The target is a PilT domain protein from Cyanophyceae, or possibly one domain of it: MSSCFVLDASAILALLNNESGADRVQFVLEEATCFMSVVNWSEVARKLVSKGQAVKPVAESLQAVGLEFKSFDYSLAVATAQIEAPPLSLGDRACLSLAAKLGAIALSADQIWLTFNTGMTVELIR

The starting design is a 65-residue minibinder: DILRKTAPLMARAERSGLQTGSAGIVMMLIKRFAARGPAKARRTRALQRVFQRDYLPEEERIPLN

A model of the two together, with the target as the first chain:
Amino acid sequence: MSSCFVLDASAILALLNNESGADRVQFVLEEATCFMSVVNWSEVARKLVSKGQAVKPVAESLQAVGLEFKSFDYSLAVATAQIEAPPLSLGDRACLSLAAKLGAIALSADQIWLTFNTGMTVELIR
Amino acid sequence: DILRKTAPLMARAERSGLQTGSAGIVMMLIKRFAARGPAKARRTRALQRVFQRDYLPEEERIPLN
């Protein structure tokens, strides 16, 4: 039985841009069960679109290496609203709520997580 | 066999100038995820198929079994 991770946009962008922490993201995709909320995927896809880059080949490639995209339904919307962390974005809270639902670790590159105790398990890829 | 096909695929992509944008991203992923062993090899093969179908003209594609 492998660990289960929910990746946010910063973690995936680190991999796609070959940034610090990319090796950890690759390792987790290879060795664990990995999910991503479509809310966080939309953040990544927005950056691709803004640069004139095709979204579908990148999405298919991430799925090919083990990433599973998860829909954002009404139940997750309510769970996301209940997270009491005012500086965190919708995307951050959607990532946390999915992780809580799945009993998973949230994987992020964003050091803002060091300044909060959300009560949820977050791992930084640095 | 999967690792054997990575190098010629990358060489063809480089000759076609596909090292930037989303094609460049997928090329980088192939290089990172090139693997040994059946379970991980399957992921590398899937990446190779995505790349060829989306970025190489049919006459430049290599056989992927």

The site is mostly helical. The binder's second helix lies against target Leu15, Leu16 and the stretch from Ala22 to Glu30, while its third helix follows the target from Pro57 to Val65. Target Gln53 and Ala54 sit in a loop near the start of the binder's second helix.

Nothing here is measured in a lab: every structure and every outcome is a computed prediction. All substitutions are in the binder, and each variant is built on and compared with the best design so far, called the reference.

The first variant is Leu47Glu. Leu47, in the third helix, rests against target Ser61, Ala64 and Val65. The variant is a poorer predicted binder, and its placement on the target is uncertain. A charged carboxylate probably suits this largely nonpolar patch less well than leucine does.

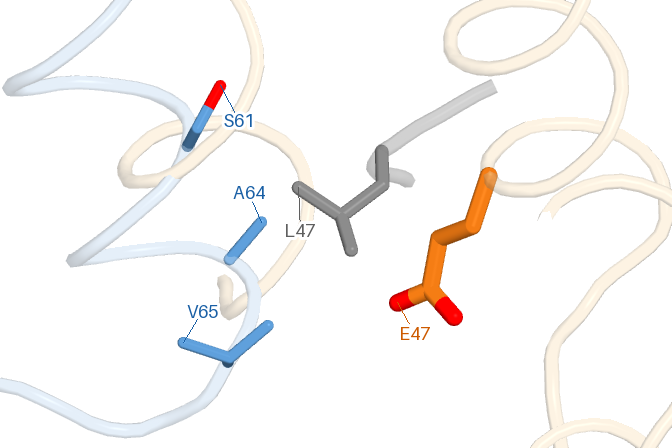
Leu47Glu is laid onto the reference pose, with the old side chain in gray, the new one in orange, and target Ser61, Ala64 and Val65 in blue. Only one of the repeated predictions is pictured each time, with dashes for its possible hydrogen bonds; only those that persist from model to model count as bonds in the text.

Ile25Tyr + Phe33Asn alters the second helix, where Ile25 touches target Leu16 and Val58, and Phe33 lies against target Gln26, Leu29, Glu30 and Val65. The result is a far poorer predicted binder with no reliable pose. Tyrosine may crowd one hydrophobic contact while asparagine underfills the other, but the two effects cannot be separated.

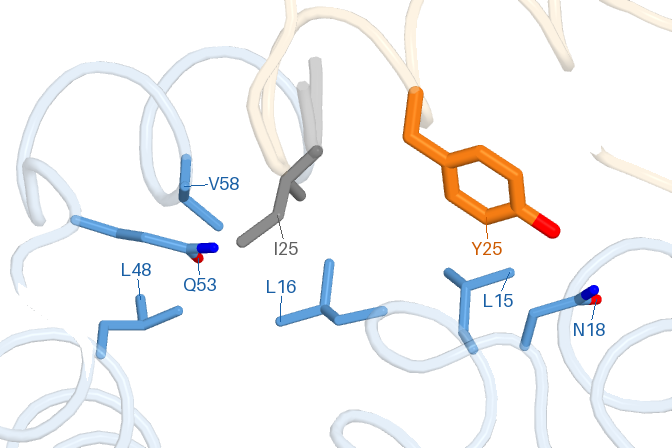
Ile25Tyr is shown among target Leu15, Leu16, Asn18, Leu48, Gln53 and Val58.

Val26Ile enlarges a second-helix residue that only grazes target Pro57 and Ser61. Predicted binding is about the same. Ile26 settles against target Pro57, while binder Ile25 loses its contact with target Val58, so the gain and the loss may cancel.

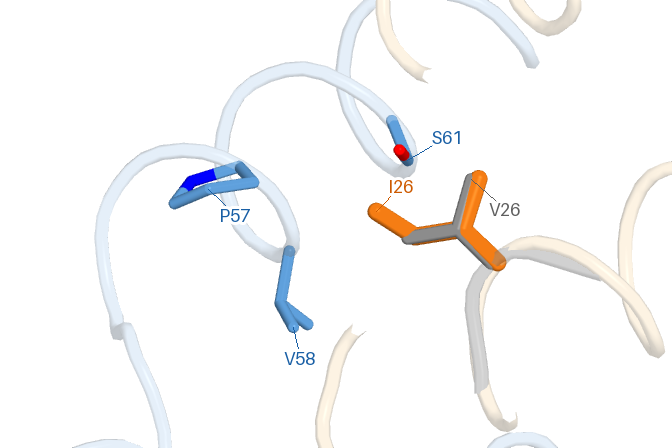
Val26Ile is shown beside target Pro57, Val58 and Ser61.

Gly21Tyr + Val26Leu changes the same valine along with a loop glycine that brushes target Gln53. This variant is a comparable predicted binder and is not kept. Tyr21 lies against target Leu48, Lys51 and Gln53, with a hydrogen bond to Asn17 and a backbone hydrogen bond to Gln53. Leu26 reaches target Pro57, Val58 and Ser61, and binder Ser22 gains hydrogen bonding to target Gln53. Meanwhile, binder Ile25 loses target Val58, and binder Val50 shifts from target Glu60 to Pro57. A more extensive interface is not necessarily a better one.

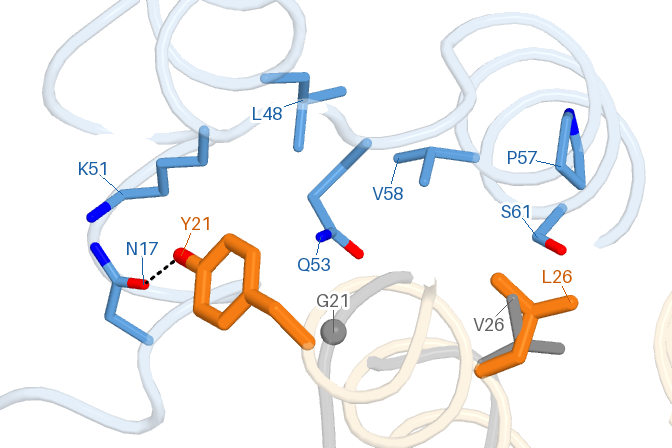
Gly21Tyr + Val26Leu is shown with target Asn17, Leu48, Lys51, Gln53, Pro57, Val58 and Ser61.

Gly21Gln changes only the glycine near target Gln53. It gives a poorer predicted binder that cannot be placed with confidence. The loop may favor glycine's flexibility, a loss that the previous variant's added contacts could have offset.

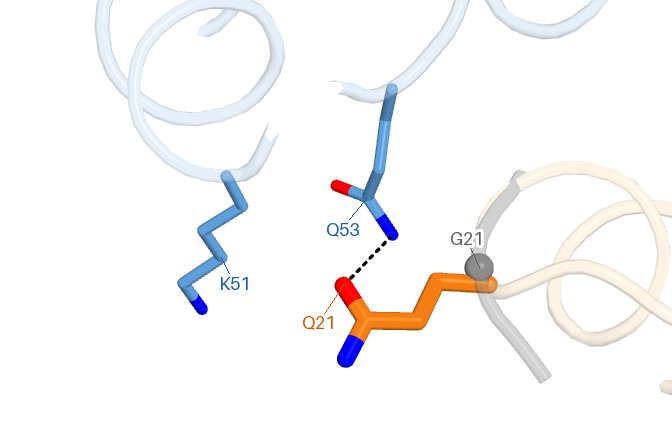
Gly21Gln is shown near target Lys51 and Gln53.

Ile25Met + Leu47Ser replaces the isoleucine on target Leu16 and Val58 and the leucine on target Ser61, Ala64 and Val65. The pair makes a far poorer predicted binder, with no dependable contacts to inspect. Serine plausibly leaves the nonpolar patch uncovered, and flexible methionine may fit less snugly than isoleucine, though neither is tested alone.

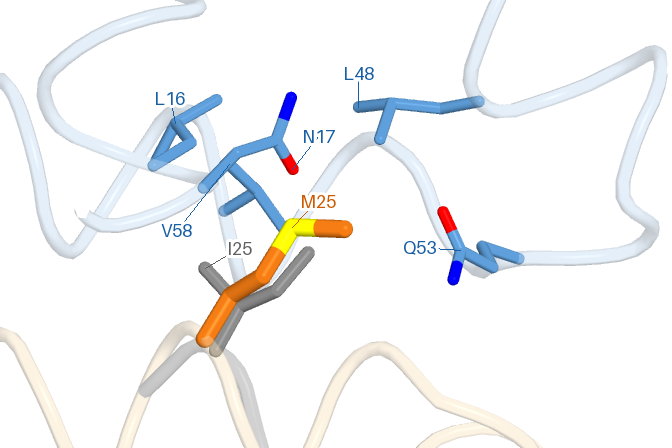
Ile25Met is shown with target Leu16, Asn17, Leu48, Gln53 and Val58.

In Ser22Met + Phe33Ala, the original serine touches target Ala54, and the phenylalanine covers the patch around target Leu29 and Val65. This is a far poorer predicted binder, and its pose is unresolved. Removing the ring could leave a hollow, and methionine could crowd the target loop; either or both may be responsible.

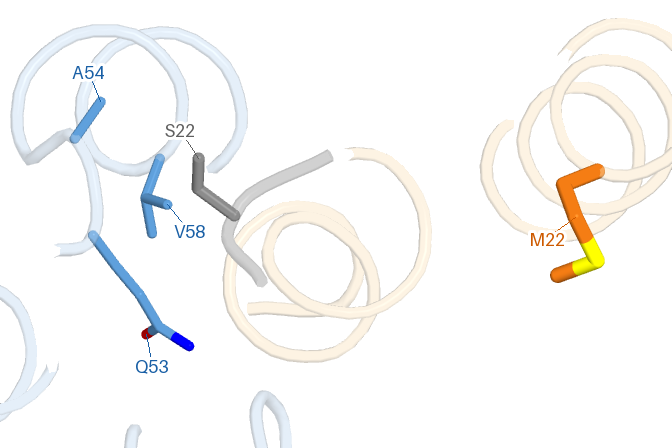
Ser22Met is laid onto the reference pose beside target Gln53, Ala54 and Val58.

Gln48Arg changes a third-helix residue that has no consistent contact with the target. The variant is neither a better nor a poorer predicted binder. Arginine finds no lasting partner either, which probably explains why the added charge matters so little.

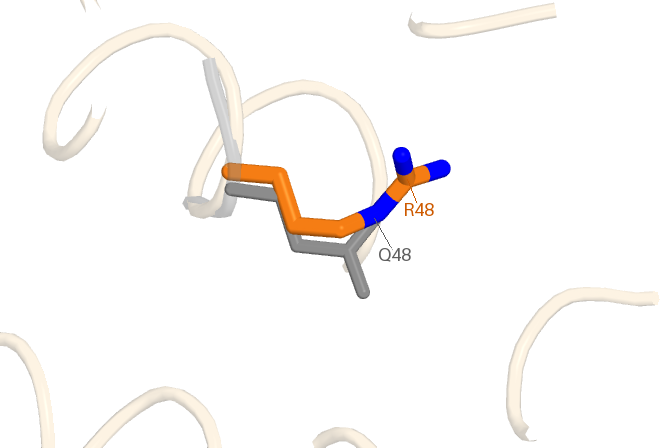
Gln48Arg is shown with no target residue close enough to draw.

Ser22Tyr changes the serine beside target Ala54 on its own. A poorer predicted binder results, without a trustworthy pose. One reasonable inference is that the start of the second helix sits too close to the target loop to accommodate a large ring.

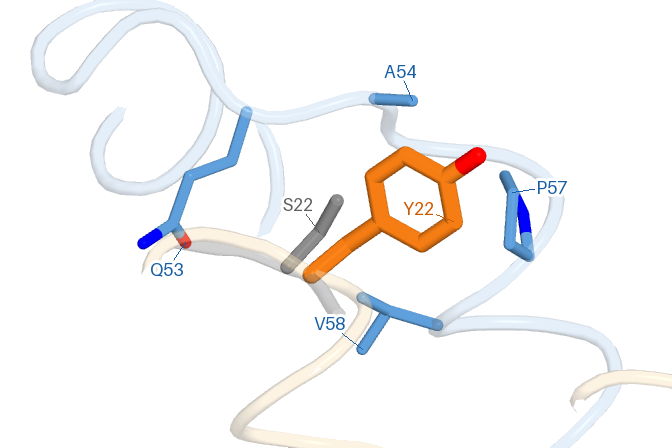
Ser22Tyr is shown with target Gln53, Ala54, Pro57 and Val58.

Phe33Trp + Val50Ile enlarges the ring on target Gln26, Leu29, Glu30 and Val65, and also the third-helix valine on target Glu60. The variant is a far better predicted binder and replaces the starting design as the reference. Trp33 keeps the same partners, Ile50 touches target Pro57 as well as Glu60, and binder Ser22 gains a backbone hydrogen bond to target Gln53. The larger hydrophobic side chains probably fill the interface more completely, but the credit belongs to the pair.

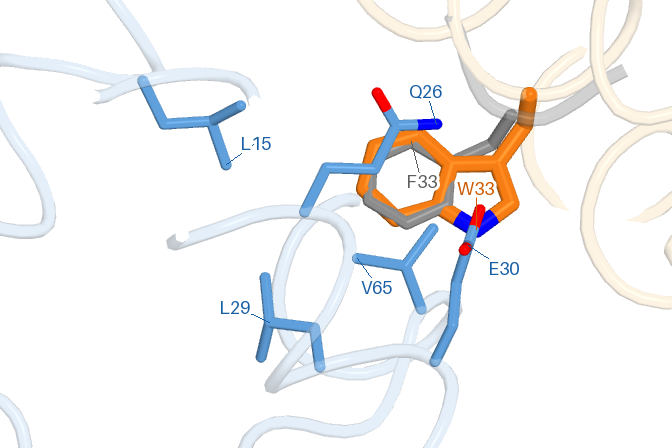
Phe33Trp is shown among target Leu15, Gln26, Leu29, Glu30 and Val65.

Met28Asn replaces a second-helix methionine that leans on target Leu16. Predicted binding hardly changes, and methionine stays. Asn28 only skims target Asn18, but binder Leu29 now reaches target Leu16, perhaps making up for the lost contact.

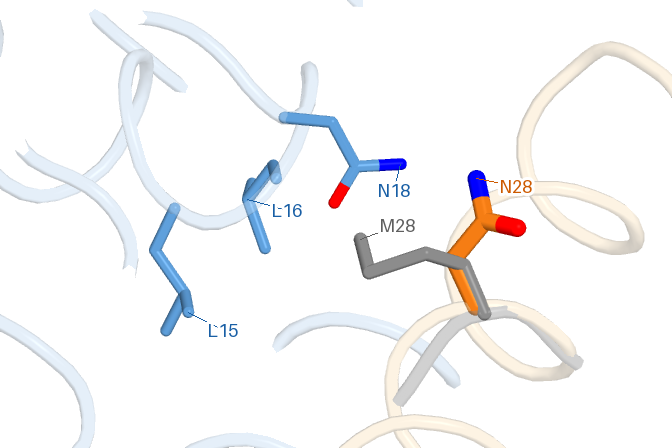
Met28Asn is shown near target Leu15, Leu16 and Asn18.

Lys40Gln + Tyr55Phe alters a loop lysine, which touches target Glu30 and forms a salt bridge with Glu31, and a third-helix tyrosine on target Pro57. Together they give a better predicted binder, and both are carried forward. Gln40 keeps the Glu30 contact without the salt bridge, and Phe55 stays on Pro57. A less polar ring may suit proline, but the contacts do not explain the gain or show which substitution supplies it.

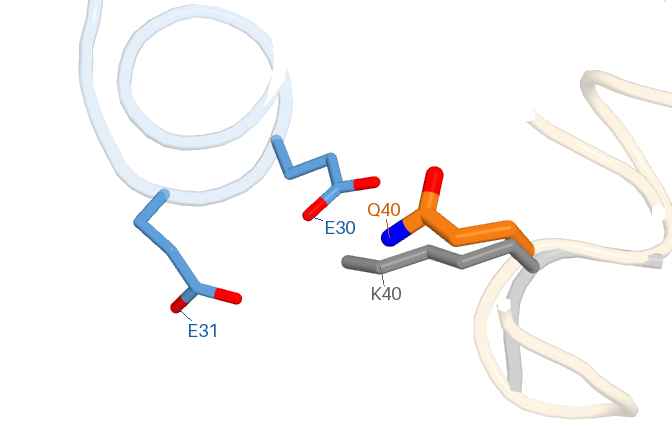
Lys40Gln is shown beside target Glu30 and Glu31.

Arg43Trp + Leu47Tyr changes neighboring turns of the third helix. Arg43 hydrogen-bonds to the backbone of target Leu29 and Val65 and rests on Val65, while Leu47 touches target Ser61 and Val65. The variant is a far poorer predicted binder with no well-defined placement. Tryptophan is unlikely to reproduce arginine's hydrogen bonds, and two bulky rings may overcrowd this spot.

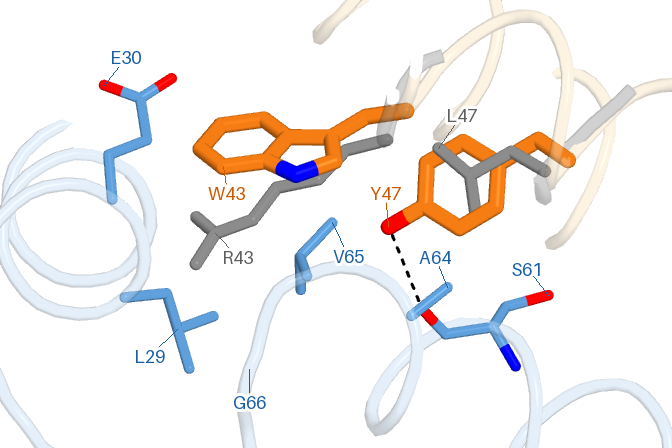
Arg43Trp + Leu47Tyr is shown with target Leu29, Glu30, Ser61, Ala64, Val65 and Gly66.

Pro8Gln lies in the first helix, where the proline makes no sustained contact with the target. It yields a better predicted binder, which becomes the reference. Gln8 has no regular target partner either, so contacts do not explain the result. Proline lacks the backbone NH used in helical hydrogen bonding, and replacing it may steady the binder's own fold.

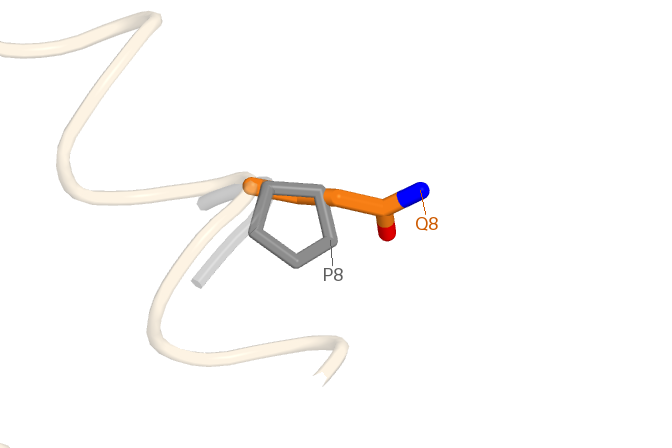
Pro8Gln is shown with no target residue near enough to include.

Gly21Asn + Ser22His changes two residues facing the target loop. Gly21 lightly touches target Gln53, while Ser22 rests on target Ala54 and makes backbone-mediated hydrogen bonds with both residues. This variant is a poorer predicted binder. Asn21 makes a backbone hydrogen bond to target Gln53, His22 lies against Gln53, and binder Val26 gains target Pro57, but the serine's hydrogen bonds and the Ala54 contact are gone. The new contacts seem not to replace that close fit, although losing glycine may also contribute.

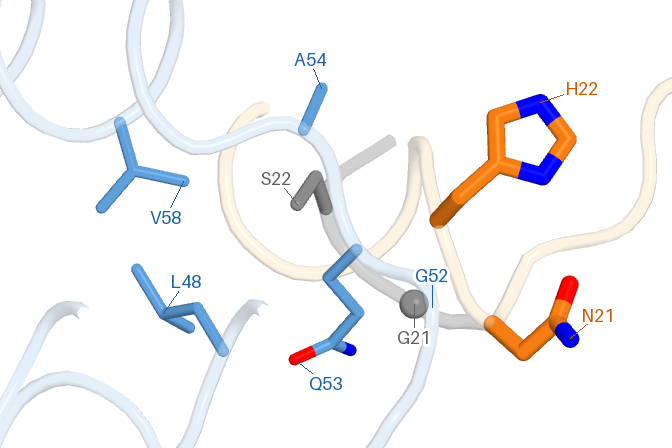
Gly21Asn + Ser22His is shown with target Leu48, Gly52, Gln53, Ala54 and Val58.

Arg32Phe replaces a second-helix arginine that hydrogen-bonds to target Asn18 and Gln26, lies against Ala22 and Gln26, and forms a salt bridge with Asp23. The result is a similar predicted binder, so arginine is retained. Phe32 keeps a backbone hydrogen bond to target Gln26 and sits against target Leu15 and Asn18. Nonpolar packing may compensate for the polar network, whose net value can be modest when water competes for the same groups.

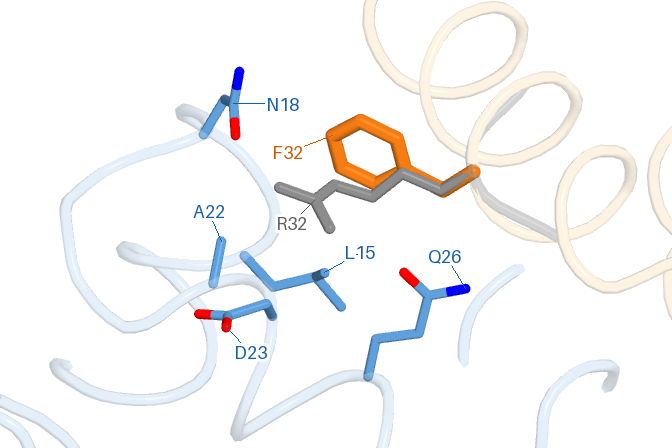
Arg32Phe is shown among target Leu15, Asn18, Ala22, Asp23 and Gln26.

Val26Ser puts a small polar residue in place of the valine that grazes target Pro57 and Ser61. As a predicted binder it is level with the reference, and it is not adopted. Ser26 has only a glancing contact with target Ser61. Together with the isoleucine and leucine variants, this suggests a tolerant position.

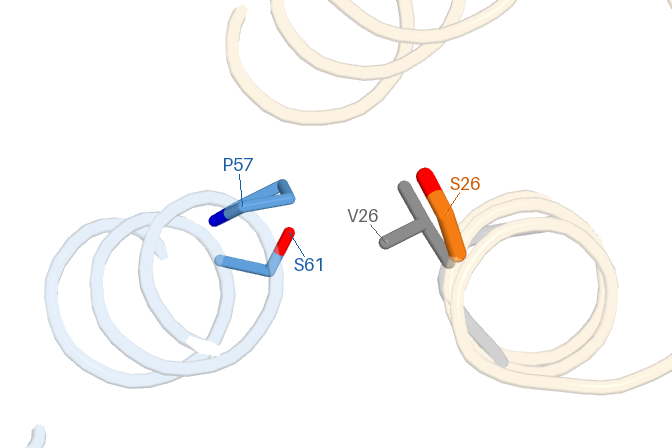
Val26Ser is shown beside target Pro57 and Ser61.

The best design overall carries Pro8Gln + Phe33Trp + Lys40Gln + Val50Ile + Tyr55Phe. It is a far better predicted binder than the start, and its interface is modelled with confidence.

Its sequence is: DILRKTAQLMARAERSGLQTGSAGIVMMLIKRWAARGPAQARRTRALQRIFQRDFLPEEERIPLN

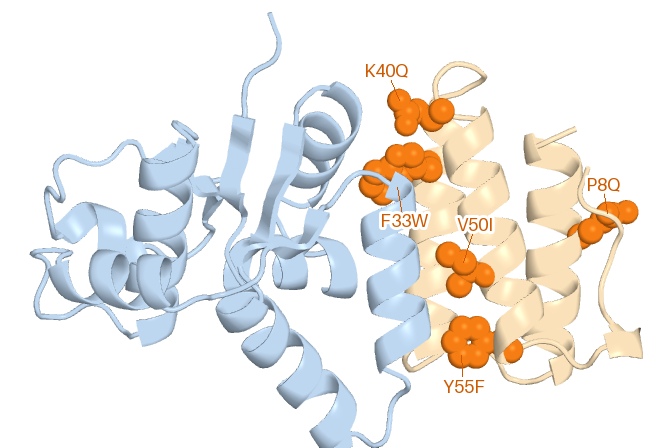
The final complex is shown with the target in pale blue, the binder in pale orange, and the side chains that differ from the start as orange spheres.

Against this target, the predictions favor closely fitted hydrophobic side chains on two binder helices. In the second helix, Ile25 covers target Leu16 and Val58, binder Leu29 meets target Leu15, and the large ring of Trp33 spans target Leu15, Gln26, Leu29, Glu30 and Val65. In the third, Leu47, Ile50 and Phe55 follow the target helix between Pro57 and Val65. The largest predicted gain comes from Trp33 and Ile50 together.

Polar binder residues border this surface. Small Ser22, next to Gly21, hydrogen-bonds to the target loop, and Arg43 reaches the target backbone. Arg36 and Arg53 form salt bridges with target Glu30 and Glu60, respectively, though neither is varied. Binder positions 26, 28, 32 and 48 tolerate the substitutions tried, the salt bridge from position 40 appears dispensable, and glutamine is favored over proline in the first helix.

The predictions argue against a bulky residue at binder position 22, glutamine at 21 and a negative charge at 47. On the evidence of paired substitutions only, they also discourage shrinking the aromatic residue at 33, replacing Ile25 or Arg43, and exchanging Leu47 for serine or tyrosine.